Q: The target is a DUF1492 domain-containing protein: MTTKEYLSQVYLLSVRVRTKQQQAAELRNNISGVSGIDYSGIKVQVTPTPKMQDSIDRLISLEELIAQEILELEQKKEKIVNQINRLRSPLHIQILKMRYIDFLGWEKIAKQTKYSTRQIYRLHQNAIREFQERNKI

The starting binder is a nanobody, numbered sequentially: QVQLQESGGGLVQAGGSLRLSCVASGRTISNDLTVWFRQAPGKERKFVAAIFRGKTYYAESVKGRFTISRDNAKNTVHLQMNSLKPEDTAVYYCHSLLVLSTPDYWGKGTQVTVSS

The predicted pose of the binder on its target:
């Protein structure tokens, strides 16, 4: 695994979580839009249709998977942030956090730091080298 | 507005027990992912335990010693800490969030000190 691939794990996990959150929202809307079932009271005697029960079961399972993946994301983020903070260069720390923690594009990083895009590419290369050196990754 | 309040910290001898509580107001957290983190002075914040509905998760360093639980009637999450070690000394933070959206909430933290 390359250093850039390692640092990108936060982004990839965040995309996975976001995608599943969107799927869960769609399932929730489908249940609400089709059923009209009132969830305000105790419904031990109400039996949903087979199709509705499948959707409810899928939503519950998806929400549990999302919770697990959010926990994985938070732990990975904390680990990578701590590894970035080991760097000696404040500018390298800033660049890596903006790119790999805040998910900013290179153009926006250049604008916010008041460097040219070419300067940002060089700084990023140097930051990656320092990260490898400090963290053996 | 949502507020989380931690309590139950303090000074305890090694081998002793403490029970932390995280009480929420302003919103019901029964369907939240609720997480305990800890941070020792000069150290990185670390995951301790989490609960989502009936599922529980533990860091390896606390498995078998700590138990996370939820009391929905009191809108509260507890962390029972047994067989405490000096390594468990930290500020413990409660963190709670909805799994289908991203607004999250943090408590102010509660100090746990384990003396030898």

A: All structures and binding changes here are computed for each variant, not measured.

Q: The first step is Y57N/L100A. The binder's Tyr57, in CDR2, packs on target Leu71, and its Leu100, in CDR3, on target Glu63. How do you rate the pair for binding?

A: Beneficial, most likely, and it becomes the baseline. Asn57 still meets Leu71, Ala100 only grazes the target, and the binder's framework Glu44 gains a hydrogen bond to target Asn85. Less bulk may let the nanobody settle better, but neither substitution can be credited alone.

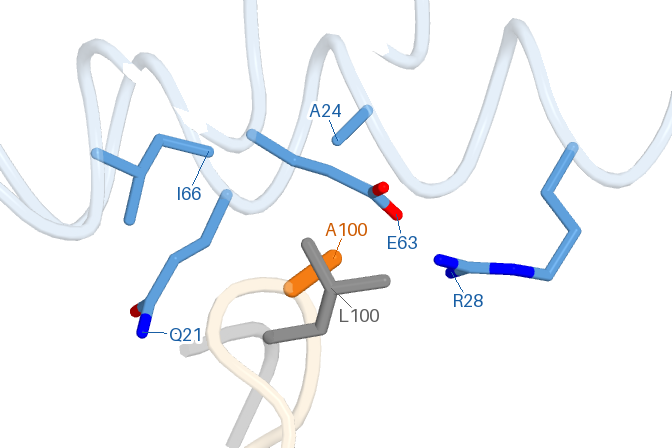
L100A near target Gln21, Ala24, Arg28, Glu63 and Ile66, with the old side chain gray, the new one orange and target residues blue. Only one of the repeated predictions is pictured each time, with dashes for its possible hydrogen bonds; the text follows the consensus of the predictions, so the two can differ.

Q: The binder's Ala50, in CDR2, rests against target Leu71. True or false: A50K would cost some binding.

A: True, and the predicted loss is large. Lys50 still reaches Leu71, which gains contact with the binder's Phe47 but loses its Leu33. A long, charged side chain probably crowds this hydrophobic spot.

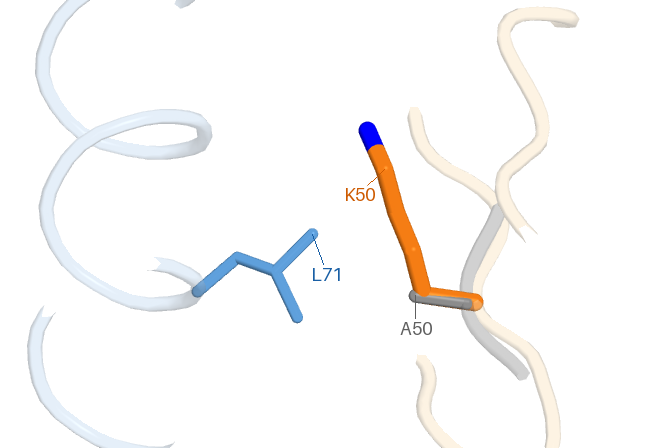
A50K beside target Leu71.

Q: In CDR3, Leu97 grazes target Ile70, while Val99 packs on target Glu63, Ile66, Ala67 and Ile70 and hydrogen-bonds through its backbone to Gln21. Would L97D/V99I be preferred over the baseline?

A: No, the baseline is predicted to bind far better. The variant has no reliable placement. A charge beside Ile70 or extra bulk at 99 could be responsible.

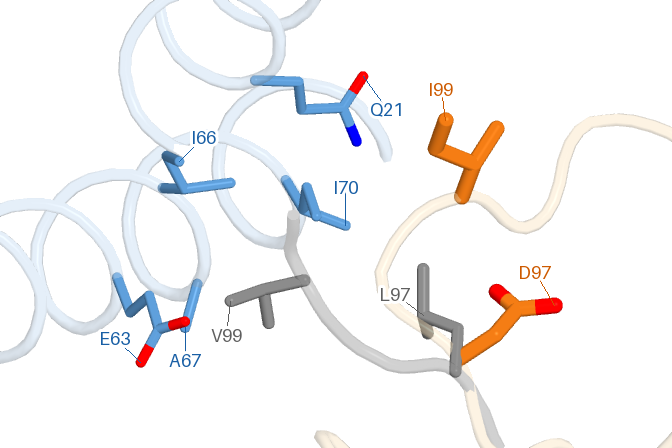
L97D/V99I laid onto the baseline pose, with target Gln21, Glu63, Ile66, Ala67 and Ile70.

Q: CDR2's Phe52 lies across target Glu63, Glu64 and Ala67. How would F52L change engagement?

A: It weakens predicted engagement. Leu52 retains only Glu64, and the binder's neighboring Arg53 loses its hydrogen bond to target Ile60. Leucine probably cannot cover the helix as the flat ring does.

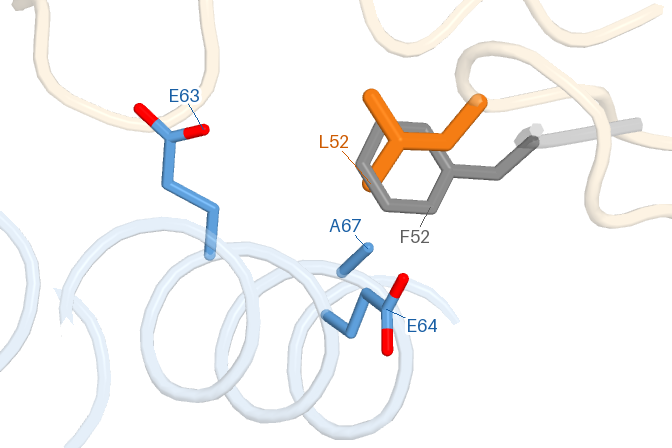
F52L with target Glu63, Glu64 and Ala67.

Q: That Arg53 bonds to the backbone of target Ile60 and forms a salt bridge with Glu63. Does R53L improve or worsen binding?

A: It worsens predicted binding sharply, leaving no dependable pose. Leucine can make neither interaction, which suggests this acidic patch needs a positive partner.

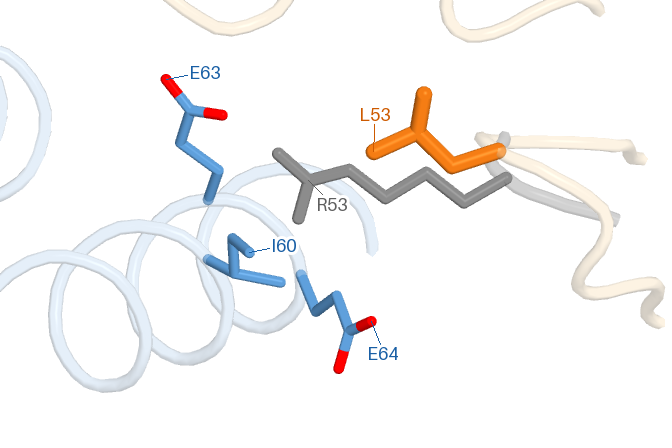
R53L with target Ile60, Glu63 and Glu64.

Q: The binder's Val99 nestles among target Glu63, Ile66, Ala67 and Ile70. How do you rate V99Y?

A: Most likely very harmful. No convincing complex emerges, probably because tyrosine is too large for a niche that valine fills.

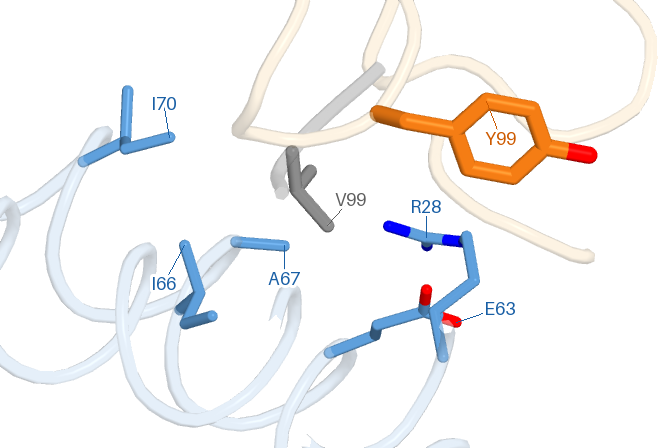
V99Y laid onto the baseline pose, with target Arg28, Glu63, Ile66, Ala67 and Ile70.

Q: The binder's Ala50 touches target Leu71, and Val99 occupies that niche. True or false: A50T/V99L would cost binding.

A: True, a large loss is predicted, and the pose is uncertain. Both substitutions enlarge small residues at the interface, so crowding is plausible at either site.

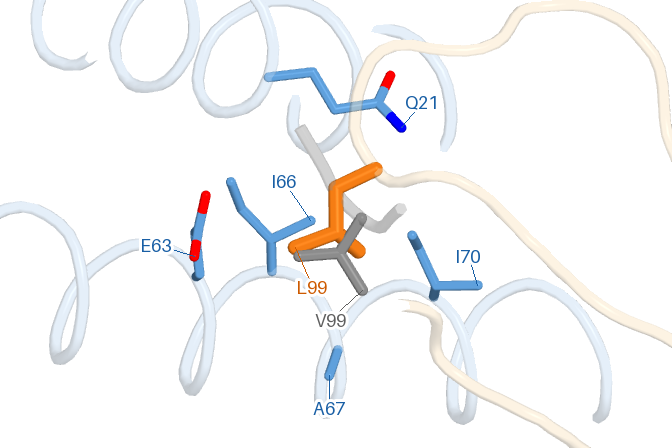
V99L with target Gln21, Glu63, Ile66, Ala67 and Ile70.

Q: The binder's Leu97 makes only glancing contact with target Ile70. Would L97M be preferred over the baseline?

A: Yes, it is predicted to bind better and becomes the baseline. Met97 packs properly against Ile70. Its longer, flexible side chain seems to close the gap while staying nonpolar.

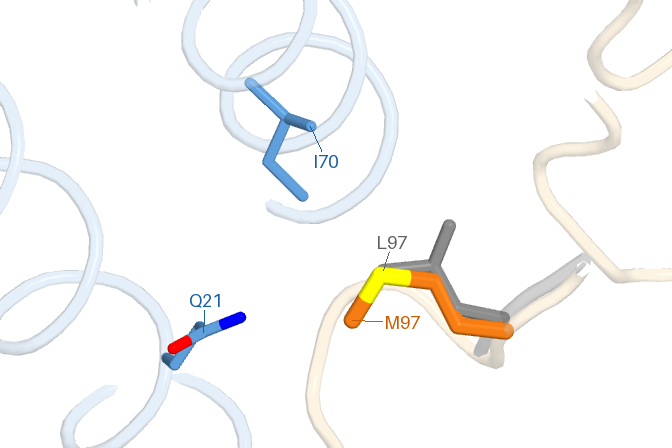
L97M with target Gln21 and Ile70.

Q: CDR1's Leu33 packs on target Ile70 and Leu71, and Phe52 covers target Glu63, Glu64 and Ala67. How would L33M/F52L change engagement?

A: It greatly weakens predicted engagement, with no trustworthy pose. F52L was already unfavorable alone, so methionine's share is unclear.

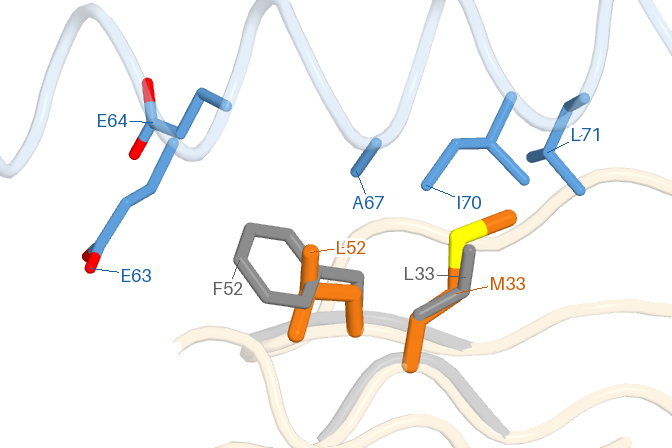
L33M/F52L laid onto the baseline pose, with target Glu63, Glu64, Ala67, Ile70 and Leu71.

Q: The binder's Leu33 and Asn57 both touch target Leu71, and Leu33 also meets Ile70. Does L33W/N57I improve or worsen binding?

A: It worsens it greatly in the prediction, and the binder finds no clear position. Tryptophan may overfill the space, though isoleucine could contribute.

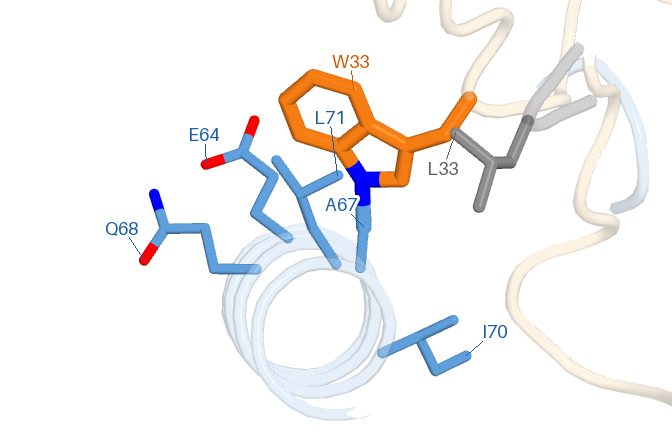
L33W with target Glu64, Ala67, Gln68, Ile70 and Leu71.

Q: Gly54, in CDR2, has no consistent target contact. How do you rate G54S?

A: Neutral, most likely, so the baseline keeps glycine. Ser54 makes no steady contact either, so its hydroxyl apparently adds nothing to the interface.

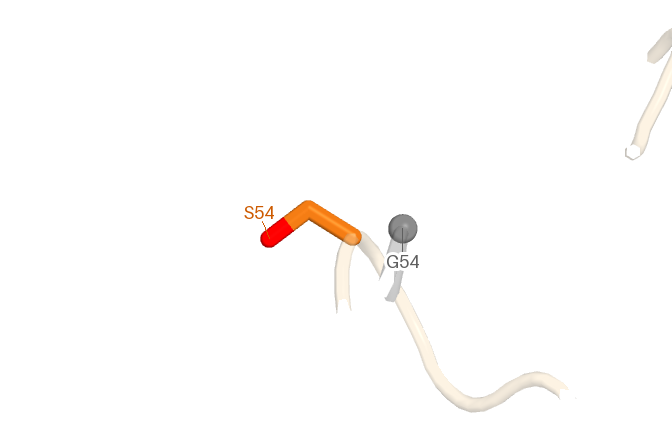
G54S, with no target residue close enough to be drawn.

Q: With Met97 in place, the binder's Phe52 still spans target Glu63, Glu64 and Ala67. True or false: F52L would cost binding here.

A: True, and this time the predicted loss is large. Leu52 reaches both glutamates but misses Ala67. The binder's Val99 also loses Ala67, and its Arg53 again loses Ile60, so the ring seems to support surrounding contacts.

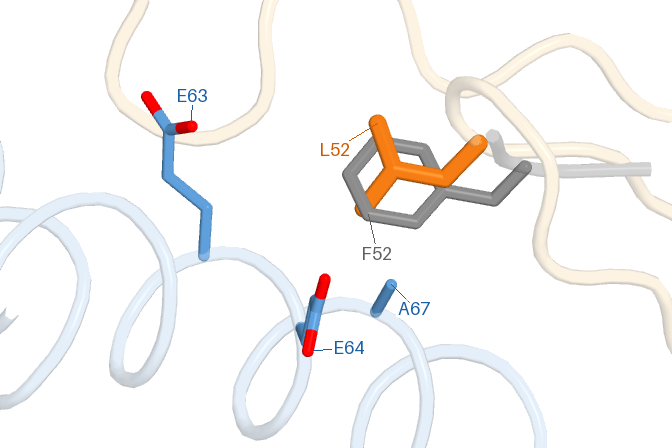
F52L with target Glu63, Glu64 and Ala67.

Q: The binder's Val35, at the end of CDR1, just brushes target Leu71. Would V35T be preferred over the baseline?

A: Yes, it is predicted to bind better and is carried forward. Threonine is similar in size but more polar. Thr35 has no steady target contact, so the contacts do not explain the gain.

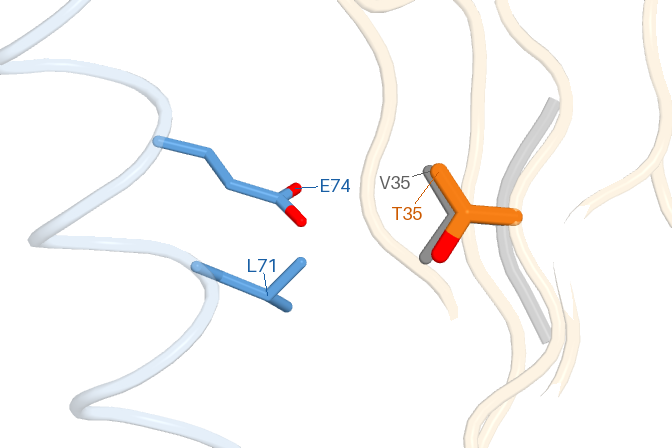
V35T with target Leu71 and Glu74.

Q: The binder's Leu33 still sits against target Ile70 and Leu71. How would L33W alone change engagement?

A: It weakens predicted engagement severely, leaving no reliable pose. Tryptophan is thus enough without N57I, probably because its double ring cannot fit against the helix.

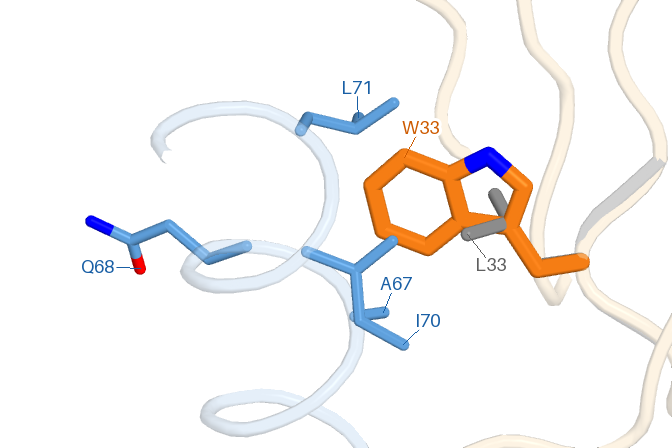
L33W laid onto the baseline pose, with target Ala67, Gln68, Ile70 and Leu71.

Q: The binder's Arg53 now forms salt bridges with target Glu63 and Glu64, besides bonding to Ile60. Its Ala100 skims target Gln21, Ala24 and Glu63. Does R53Y/A100W improve or worsen binding?

A: It worsens predicted binding greatly, and the arrangement is uncertain. Losing the positive charge may suffice, as with R53L, though bulk at 100 could add to the cost.

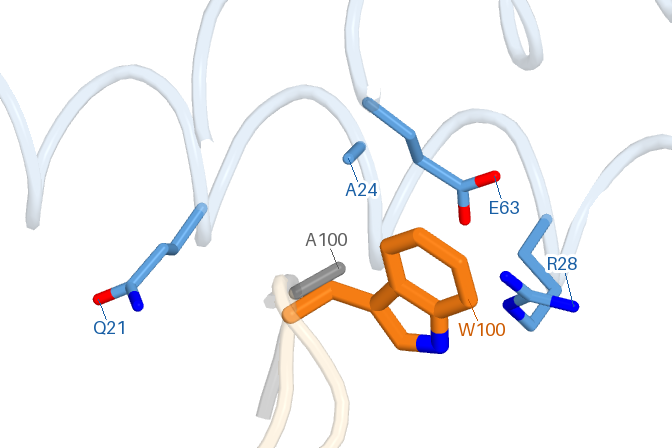
A100W laid onto the baseline pose, with target Gln21, Ala24, Arg28 and Glu63.

Q: The binder's Phe52 packs along target Glu63, Glu64 and Ala67. How do you rate F52T?

A: Strongly harmful, most likely, with no credible pose. Small, polar threonine presumably covers even less of the helix than leucine.

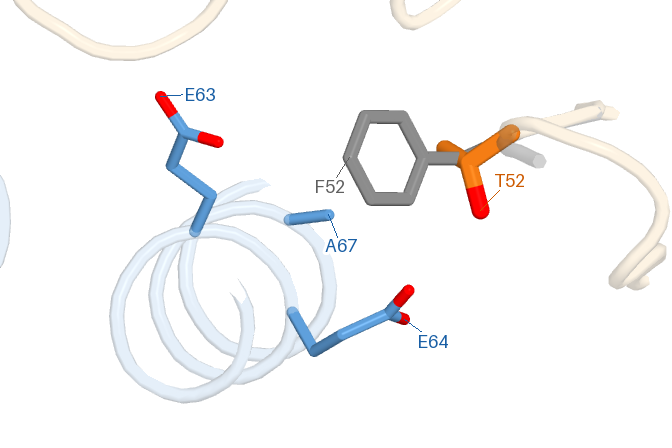
F52T laid onto the baseline pose, with target Glu63, Glu64 and Ala67.

Q: The binder's Asn57 contacts target Leu71, and its Ala100 lightly touches target Gln21, Ala24 and Glu63. True or false: N57I/A100E would cost binding.

A: True, a large loss is predicted. Ile57 keeps the Leu71 contact. Glu100 forms a salt bridge with target Arg28 but sits near the like-charged Glu63, and the binder's Arg53 loses its bridge to Glu64. Repulsion may outweigh the new pairing, although isoleucine's effect is not isolated.

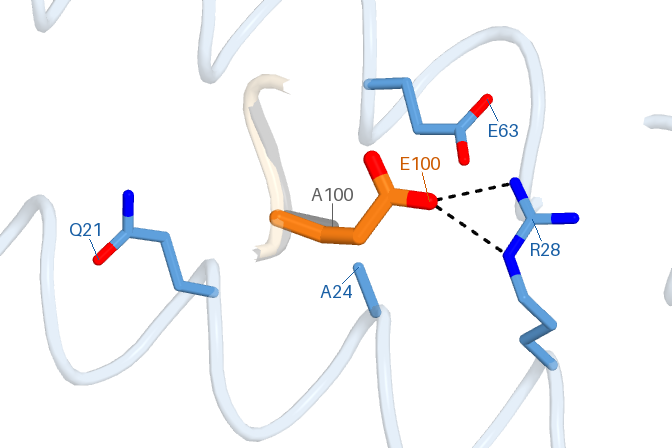
A100E with target Gln21, Ala24, Arg28 and Glu63.

Q: Which design is best overall?

A: The one carrying V35T/Y57N/L97M/L100A, which has a confidently modelled interface and is predicted to bind far better than the start: QVQLQESGGGLVQAGGSLRLSCVASGRTISNDLTTWFRQAPGKERKFVAAIFRGKTNYAESVKGRFTISRDNAKNTVHLQMNSLKPEDTAVYYCHSMLVASTPDYWGKGTQVTVSS

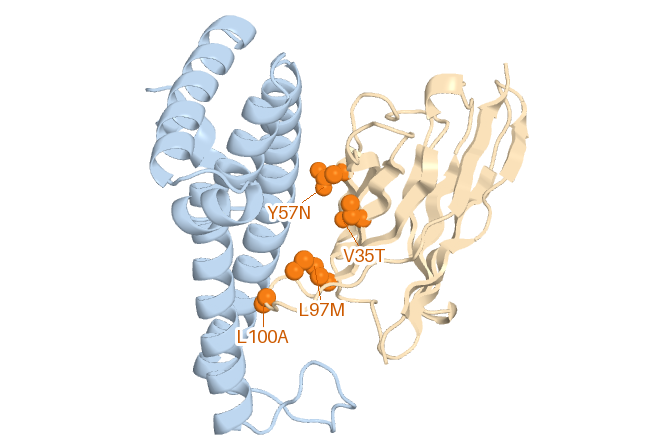
The final complex, with the target pale blue, the binder pale orange and side chains that differ from the start as orange spheres.

Q: What does this target want from a binder?

A: The predictions favor close nonpolar packing along the target helix bearing Ala67, Ile70 and Leu71. On the binder, that means leucine at 33, small alanine at 50, an aromatic ring at 52, flexible methionine at 97 and compact valine at 99. They also favor positive Arg53 facing target Glu63 and Glu64. Farther along, the binder's framework Phe37, Glu44, Lys46 and Phe47 contact the target, though no step tests them.

Thr35 is favored for reasons the contacts leave open, and Asn57 and Ala100 are supported only as a pair. The predictions argue against large side chains at 33, 50 and 99, shrinking Phe52 and removing the charge at 53. Less certainly, they disfavor acidic residues near target Ile70 or Glu63, even when a new salt bridge is on offer.